A nanobody against a phage tail assembly chaperone-like domain

A helical surface that mixes alanines with long charged side chains poses two chemical problems at once. A binder has to approach closely enough to cover the small methyl groups, and it has to offer nearby polar groups something in exchange for the water it displaces. The target here, a phage tail assembly chaperone-like domain-containing protein, presents such a surface to a nanobody.

Target sequence: MRPAPAVTLPLPDALHAIVEPFNQGEDERIWRAAELAAVTWLRDRHRDQLEIKVPTALSDNQYNELLVYMQSLRDWPQSPDFPQAEHRPVAPSWIAEQTQ

Starting nanobody: EVQLVESGGGLVQAGGSLRLFCAASGFTFDSAVLAWLRQAPGKRREWVADILDESFIDYADSVKDRFTISRDNAKNTVSLQMNSLKPEDTAIYFCARFEPARVGGKYDPGSKQIYWGQGTQVTVSS

The two are predicted to dock like this:
């Protein structure tokens, strides 16, 4: 019974949120949340570029792949393979080459 | 700095309702995934609900159809409406936020940082 402080720092020793064992399901929801947060800017940039009618950095196909990936992340907790980390949704390979 | 301040907890009889609020600051709220967690005495922390945006919401089975998570990006708040409360809902409830897993497109080894507040106590009496 130890609530985290109102502001937390990255955990090795100062905070207990990551040090306390999460079960597999909690680990997978944390991963999912962090991954969703990490790729949302790509969706937002594409939508913004379309709105102001400038060339998009992502192709139509890449954008579709991104949306499919985001949907698979949102649906991950309902998958019959959840919470097995080896069966996580796989990001499109081109995401690793994107920079802000 | 990241701050998450929960409020709205209290004592309520079984069958009652409460609404929790979380005021957030120190990060880009609109793009963050927000969550409510809870921890009952002697039990592990439990994931209650999370929200990316109004179209993407998830609930634990134990609270599905009784609890509703929502967010107000204009006020940087996330809320949890809790209806049909049961004694087993008694817990400290925490608002939580997660760091993005990537910087740009590259996986960040320092990802999975979790921020949560001090919590607000909900006690449901029979």
């Amino acid at each position: 019974m130890r609530p985290a402080p109102a502001v937390t720092l990255p955990l090795p020793d100062a905070l207990h949120a990551i040090v306390e064992p999460f079960n597999q399901g909690e680990d997978e929801r944390i991963w999912r949340a962090a991954e969703l947060a990490a790729v949302t800017w790509l969706r937002d940039r594409h939508r913004d570029q379309l709105e102001i009618k400038v060339p998009t950095a992502l192709s139509d196909n890449q954008y579709n792949e991104l949306l499919v990936y985001m949907q698979s992340l949102r649906d991950w907790p309902q998958s019959p393979d959840f919470p097995q980390a080896e069966h996580r949704p796989v990001a499109p390979s081109w995401i690793a080459e994107q920079t802000q | 700095e990241v701050q998450l301040v929960e409020s709205g907890g209290g004592l309520v009889q079984a069958g009652g309702s409460l609404r929790l609020f979380c005021a957030a600051s120190g990060f880009t709220f609109d793009s963050a995934v927000l969550a409510w967690l809870r921890q009952a005495p002697g039990k592990r922390r439990e994931w209650v609900a999370d929200i990316l945006d109004e179209s993407f919401i998830d609930y634990a089975d134990s609270v599905k159809d009784r609890f509703t998570i929502s967010r107000d990006n204009a006020k940087n708040t996330v809320s949890l409406q809790m209806n049909s409360l049961k004694p087993e809902d008694t817990a400290i409830y925490f608002c939580a936020r997660f760091e993005p897993a990537r910087v740009g497109g590259k996986y960040d080894p320092g990802s999975k940082q979790i921020y949560w507040g001090q919590g607000t106590q909900v006690t449901v009496s029979s």

All structures and outcomes below are computed predictions, and none has been tested experimentally. Residues are numbered sequentially along each chain, not by an antibody convention. Each variant carries one or more swaps in the nanobody and is compared with the parent sequence, the best design up to that point.

At the start, the binder's CDR2 aspartates D50, D53 and D58 form salt bridges with target R32, R43 and R29, respectively. CDR3 covers target I30 and the alanines A33, A34, A37 and A38.

The swap P100A, in CDR3, is predicted to be beneficial. Alanine rests against target A37 and A38, as proline does, but the nanobody shifts: its framework Q39 and R45 gain hydrogen bonds to target E20, and its K112 moves away from the like charge of target R88. Since the local partners are unchanged, the benefit may come from freeing the backbone of the proline ring. A100 is carried forward.

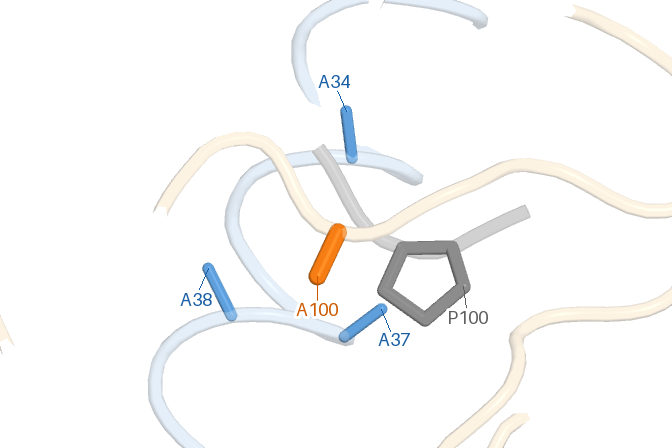
P100A beside target A34, A37 and A38, with the old side chain in gray, the new one in orange and target residues in blue. In every panel, a dashed line is a polar contact in that particular model; the text follows the consensus of the predictions, so the two can differ.

With D58N, in CDR2, predicted affinity rises. The aspartate pairs with target R29 and hydrogen-bonds to Q78. Asparagine gives up the salt bridge, keeps the bond to Q78, lies against target R32 and adds a hydrogen bond to the backbone of R74. An amide can donate a hydrogen bond where a carboxylate can only accept one, which plausibly suits this site. Binder V33, L52 and K112 also settle onto target A37, T40 and A34, although some framework contacts are lost. This variant becomes the parent sequence.

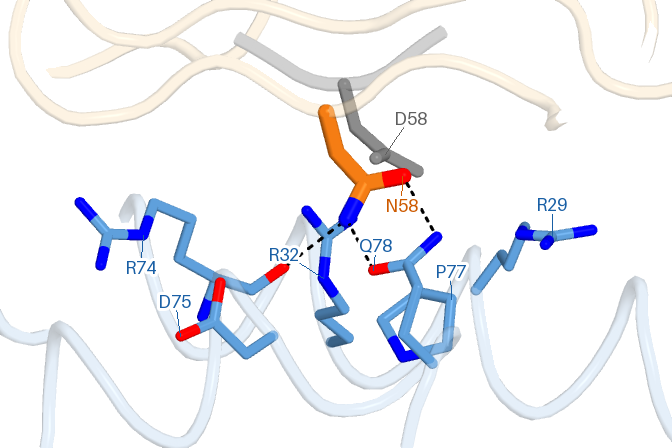
D58N among target R29, R32, R74, D75, P77 and Q78.

The neighboring swap I57W ranks lower and is dropped. Isoleucine only grazes target R74, and the much larger tryptophan does no more. As the binder moves, its R102 reaches target E35 and A38 while its K112 leaves A34. The indole finds no new partner, but the contacts do not clearly explain the loss.

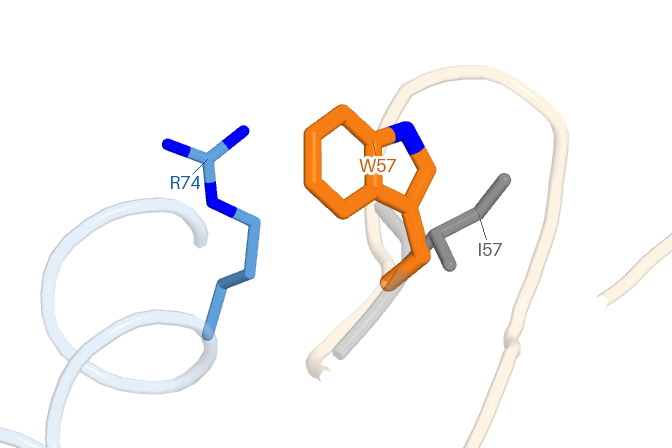
I57W next to target R74.

A variant combining F29S in CDR1 with A100P, K106R and Y107P in CDR3 is predicted to be neutral. Position 29 stays out of the interface, and R106 just brushes target Q100. The restored P100 covers target A37 as well as A38, while P107 loses the tyrosine's contact with A38. Returning to proline at 100 carries no evident cost here, so its effect may depend on context or be offset by another swap. The parent sequence stands.

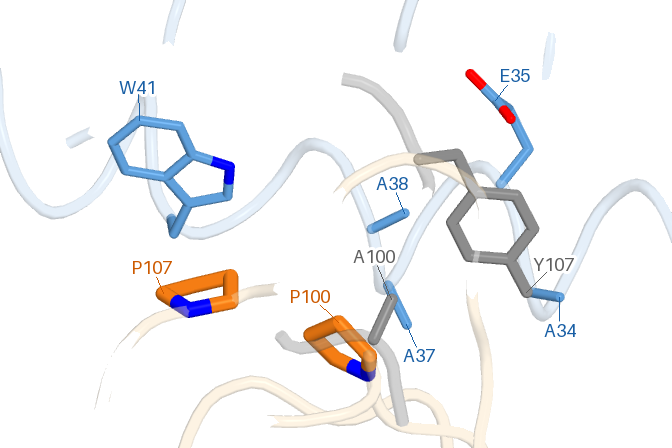
A100P and Y107P with target A34, E35, A37, A38 and W41.

On its own, Q113Y in CDR3 leaves predicted affinity about the same. Neither glutamine nor tyrosine holds a lasting contact with the target in this setting, so the ring appears to have nothing to contribute. The variant is set aside.

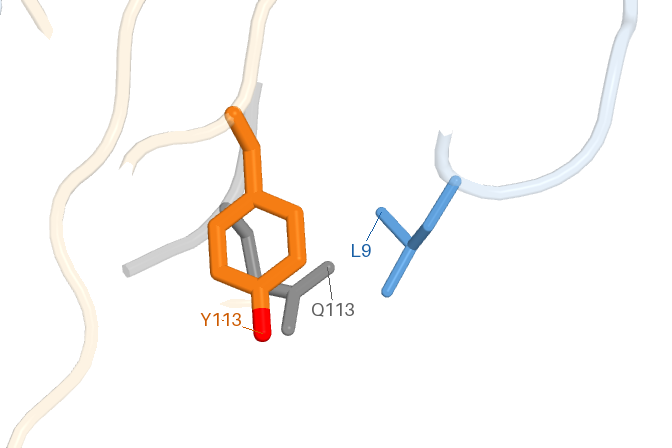
Q113Y shown with target L9.

Predicted affinity falls sharply when S31M, N58E, G104Y and K112M are made together across the three CDRs. M31 extends the serine's contact with target T40 to W41, Y104 skims target A96, Q98 and T99, and the side chain at 112 moves from target A34 to I30. E58 forms salt bridges with target R29 and R32 but lacks the asparagine's hydrogen bonds to R74 and Q78. That exchange is a plausible cause, though it cannot be separated from the other swaps. None is kept.

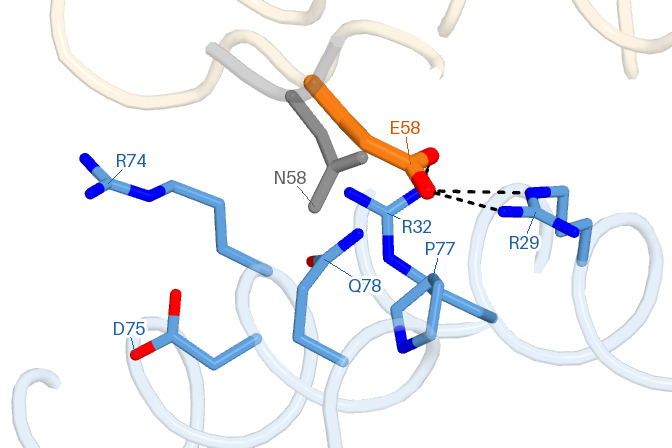
N58E among target R29, R32, R74, D75, P77 and Q78.

The CDR3 swap S111G ranks level with the parent sequence and is not adopted. Neither residue engages the target, and losing the hydroxyl while loosening the backbone seems to matter little.

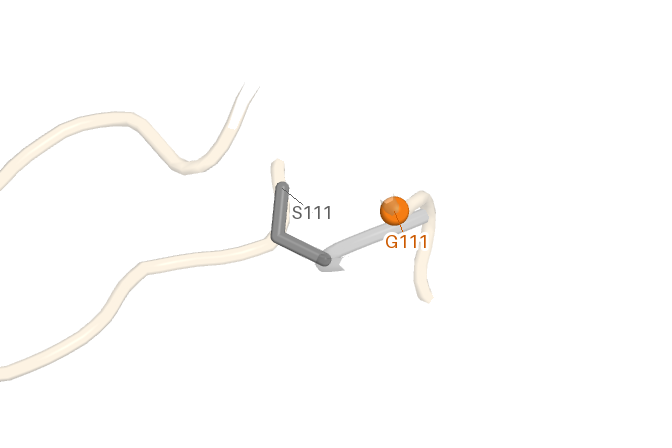
S111G, with no target residue near enough to be drawn.

Combining D50W in CDR2 with A100V, G104L and Y107N in CDR3 is predicted to be strongly deleterious, and the variant is discarded. It cannot be placed reliably on the target, so its contacts are unknown. In the parent sequence, D50 pairs with target R32, while A100 and Y107 both touch A38. Replacing a salt-bridging carboxylate with an indole could be disruptive, as could a branched side chain against the helix, but both explanations are conjecture.

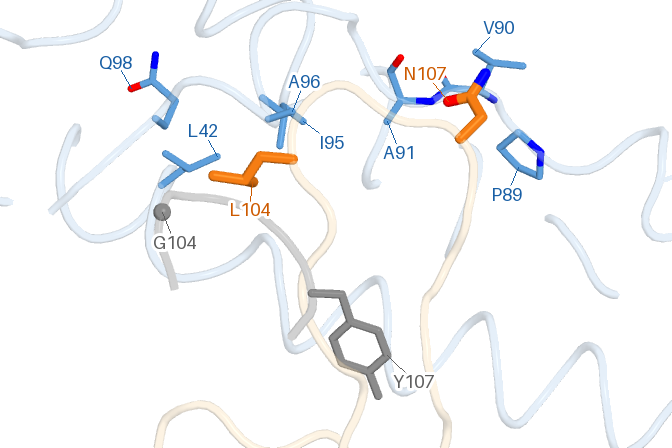
Y107N and G104L, with the variant laid onto the earlier design's pose, near target L42, P89, V90, A91, I95, A96 and Q98.

G104D, which adds a charge to CDR3, is predicted to be neutral. Like the glycine, the aspartate has no regular partner on the target and probably faces water. A new hydrogen bond between binder S31 and target D44 brings no net advantage, and G104 stays.

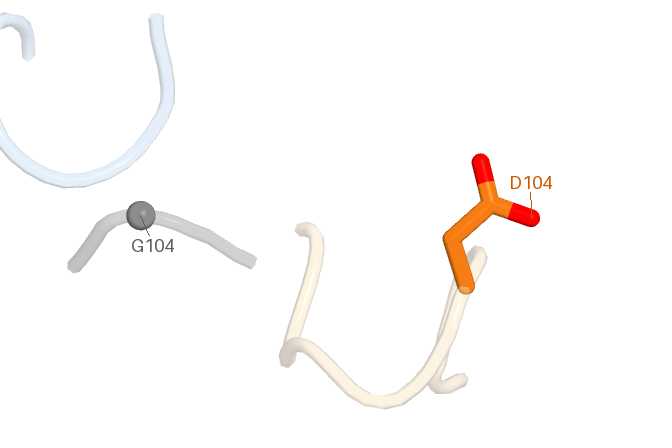
G104D, with the old binder laid onto the new pose and no target residue close enough to show.

Made alone, Y107P has little effect on predicted affinity. The CDR3 tyrosine lies against target A38, whereas proline meets W41, and framework R44 picks up target F22. One packing arrangement apparently substitutes for another. The parent sequence keeps its tyrosine.

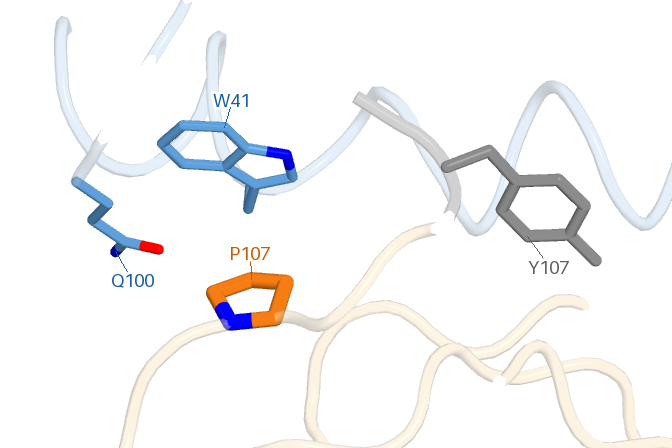
Y107P near target W41 and Q100, with the old binder laid onto the new pose.

The G104L variant ranks about the same as the parent sequence and is not retained. Leucine makes only glancing contact with target T99, and binder K112 loses A34. Since position 104 accepts both an acid and a hydrophobe, it looks peripheral, and this leucine alone is unlikely to explain the loss in the variant containing D50W.

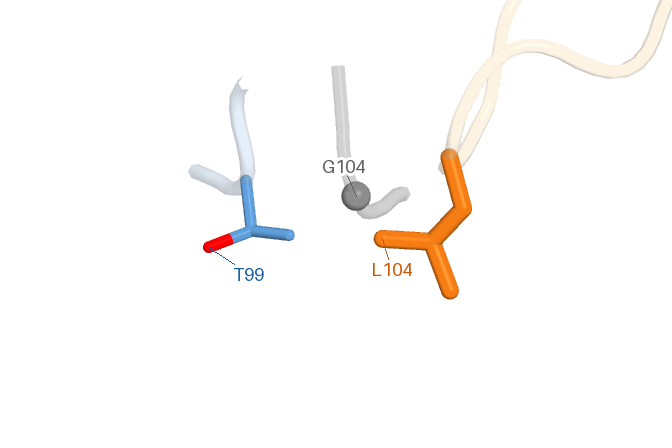
G104L beside target T99, with the old binder laid onto the new pose.

In CDR2, I57D is predicted to be deleterious. Where isoleucine hardly reaches target R74, aspartate forms a salt bridge with it and adds a hydrogen bond through its own backbone. Binder D50 and K112 gain salt bridges too. However, binder V33, L52 and A100 lose their packing against target A37, T40 and A38. The new ion pairs, which must compete with water, probably fail to repay that loss. I57 remains.

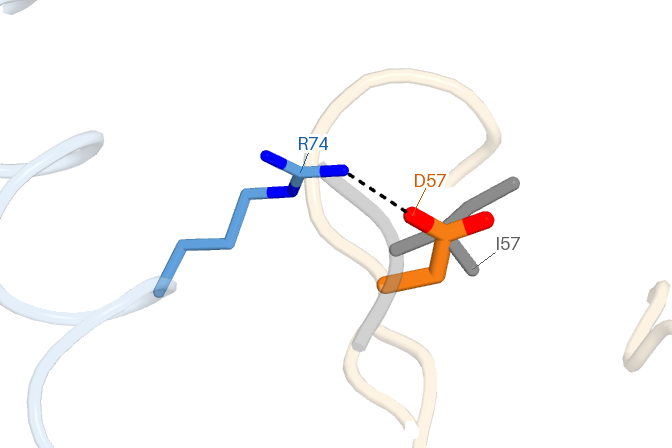
I57D next to target R74.

Lengthening a CDR2 amide by one methylene, N58Q, makes predicted affinity fall steeply. Glutamine preserves the asparagine's contact with target R32 and its hydrogen bonds to the R74 backbone and Q78, and it also touches P77. These local contacts do not account for the result. The binder shifts, though, gaining contacts elsewhere while its V33 and K112 leave target A37 and A34. A longer side chain may satisfy the same partners only from a less favorable position. N58 is kept.

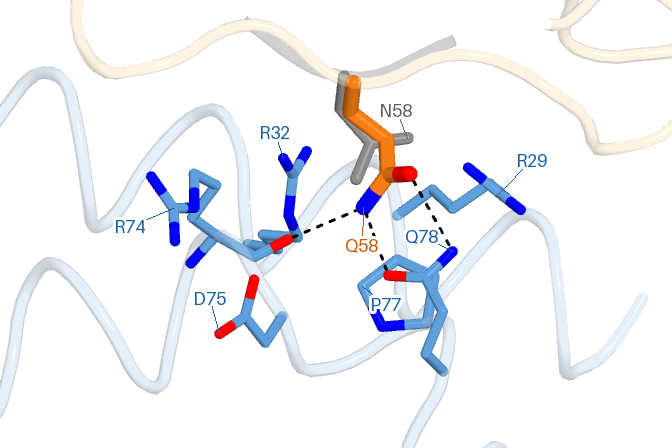
N58Q among target R29, R32, R74, D75, P77 and Q78.

A variant with F56W and N58D in CDR2 and R102P and Y107P in CDR3 ranks far lower and is rejected. F56 spans target M70, Q71 and R74, but tryptophan retains only R74. D58 trades the asparagine's hydrogen bonds for salt bridges with target R29 and R32. P102 loses the arginine's packing against target W41, and P107 leaves A38 for a faint contact with R88. The earlier single swaps cast suspicion on N58D more than on Y107P, but the lost packing at 56 and 102 may also contribute.

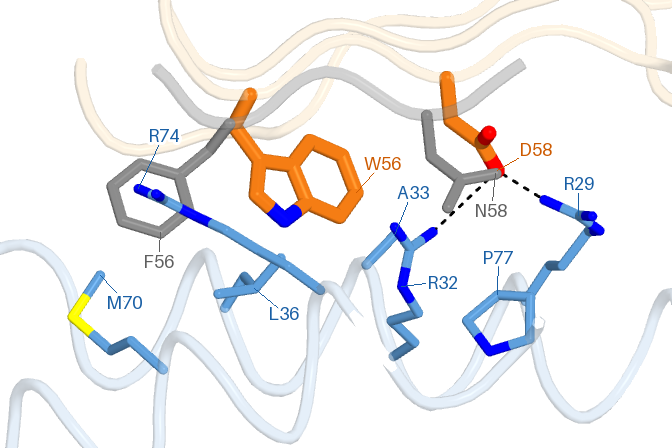
N58D and F56W with target R29, R32, A33, L36, M70, R74 and P77.

Predicted affinity falls with L52M, a conservative swap in CDR2. Leucine touches both L36 and T40 on the target, whereas methionine touches only L36. Binder S31, V33 and N58 also lose packing, even as the framework gains contacts with target A17 and E20. The branched leucine seems to fit this helix better than a flexible, unbranched chain, and it stays.

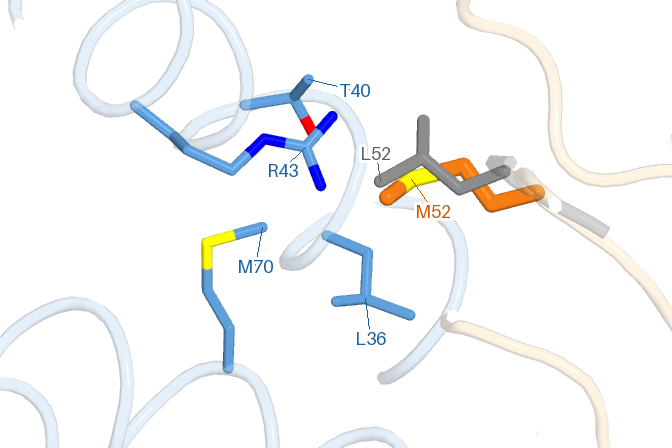
L52M with target L36, T40, R43 and M70.

Together, F29S, S31L and L34Y in CDR1 and Q113Y in CDR3 are predicted to be beneficial. L31 covers target W41 in addition to the serine's partner T40, and Y113 now meets target A6, where glutamine has no partner. Binder positions 29 and 34 remain out of contact, and V33 loses target A37. Burying leucine against an indole is an appealing explanation, especially as Q113Y alone is predicted to be neutral. Yet no variant isolates S31L, and the swaps at 29 and 34 could act by reshaping the loop. All four enter the parent sequence.

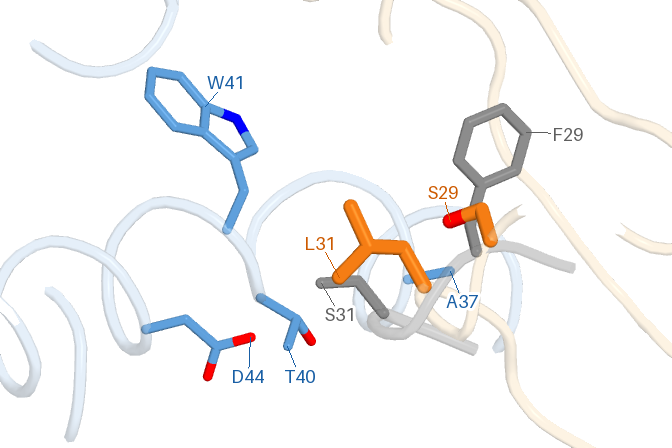
S31L and F29S with target A37, T40, W41 and D44.

The combination of D53E and N58F in CDR2 with S111R and Y115F in CDR3 ranks much lower. E53 preserves the salt bridge to target R43, position 111 still has no partner, and F115 loses a marginal contact with target A6. F58 leans on target R29, giving up the packing against R32 and P77 and the hydrogen bonds to R74 and Q78. Nearby, binder S55 loses its backbone bond to R74, and F56 loses Q71. A bulky ring unable to make the amide's hydrogen bonds is the likeliest cause, though it is not tested alone. The parent sequence is unchanged.

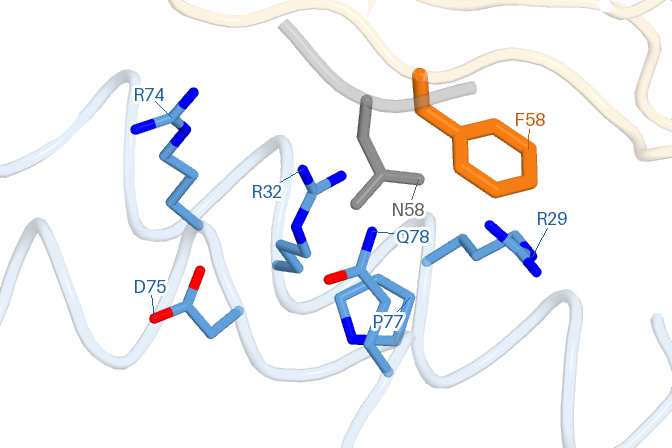
N58F among target R29, R32, R74, D75, P77 and Q78.

Removing a CDR3 side chain with I114G is predicted to be neutral. The isoleucine's contact with target I30 disappears, but binder W47 and F98 also cover I30, which may make it dispensable. The swap is not carried forward.

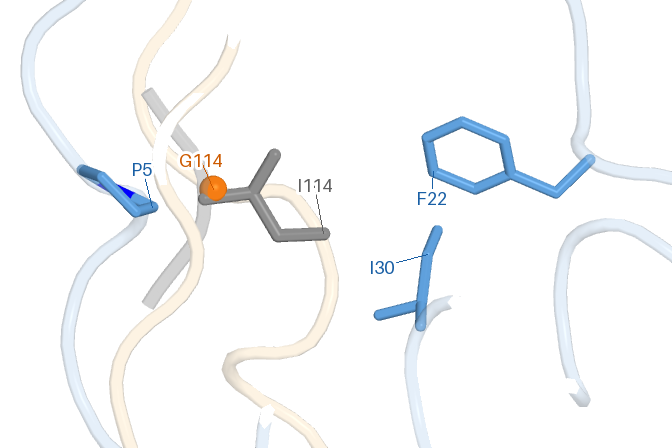
I114G with target P5, F22 and I30.

The best design overall carries F29S, S31L, L34Y, D58N, P100A and Q113Y. It ranks far higher than the starting nanobody, and its interface is predicted with confidence.

Final nanobody: EVQLVESGGGLVQAGGSLRLFCAASGFTSDLAVYAWLRQAPGKRREWVADILDESFINYADSVKDRFTISRDNAKNTVSLQMNSLKPEDTAIYFCARFEAARVGGKYDPGSKYIYWGQGTQVTVSS

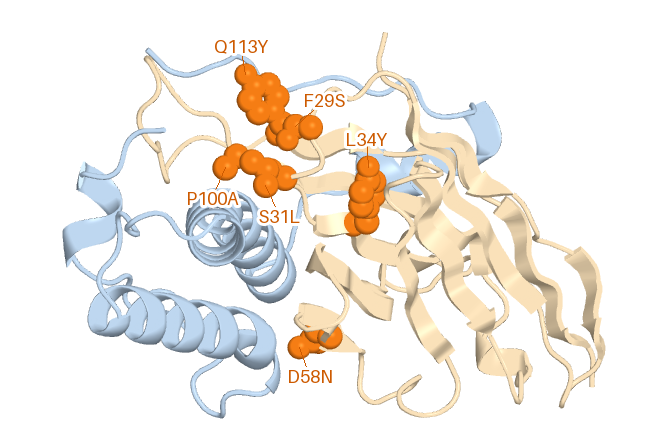
The final complex, with the target in pale blue, the binder in pale orange and side chains that differ from the start as orange spheres.

Against this target, the predictions favor a closely fitted CDR2. Position 58 does best as asparagine, a short amide that hydrogen-bonds to the target's R74 backbone and Q78. Aspartate and glutamine rank lower in direct comparisons, as do combinations containing glutamate or phenylalanine. Leucine is preferred to methionine at 52, against target L36 and T40, and isoleucine to tryptophan or aspartate at 57. The best design also keeps F56 against target L36, M70, Q71 and R74, and the acids D50 and D53 opposite R32 and R43, although these three binder positions are varied only in combinations.

Around this center, the predictions favor nonpolar cover for the target helix: F98 and framework W47 over target I30, a small alanine at 100 against A38 and, less certainly, leucine at 31 against T40 and W41. Binder positions 104, 107, 111, 113 and 114 tolerate the single swaps tried. The changes to avoid are extra length or bulk at 57 and 58, and new salt bridges that come at the expense of helix packing or the hydrogen bonds of N58.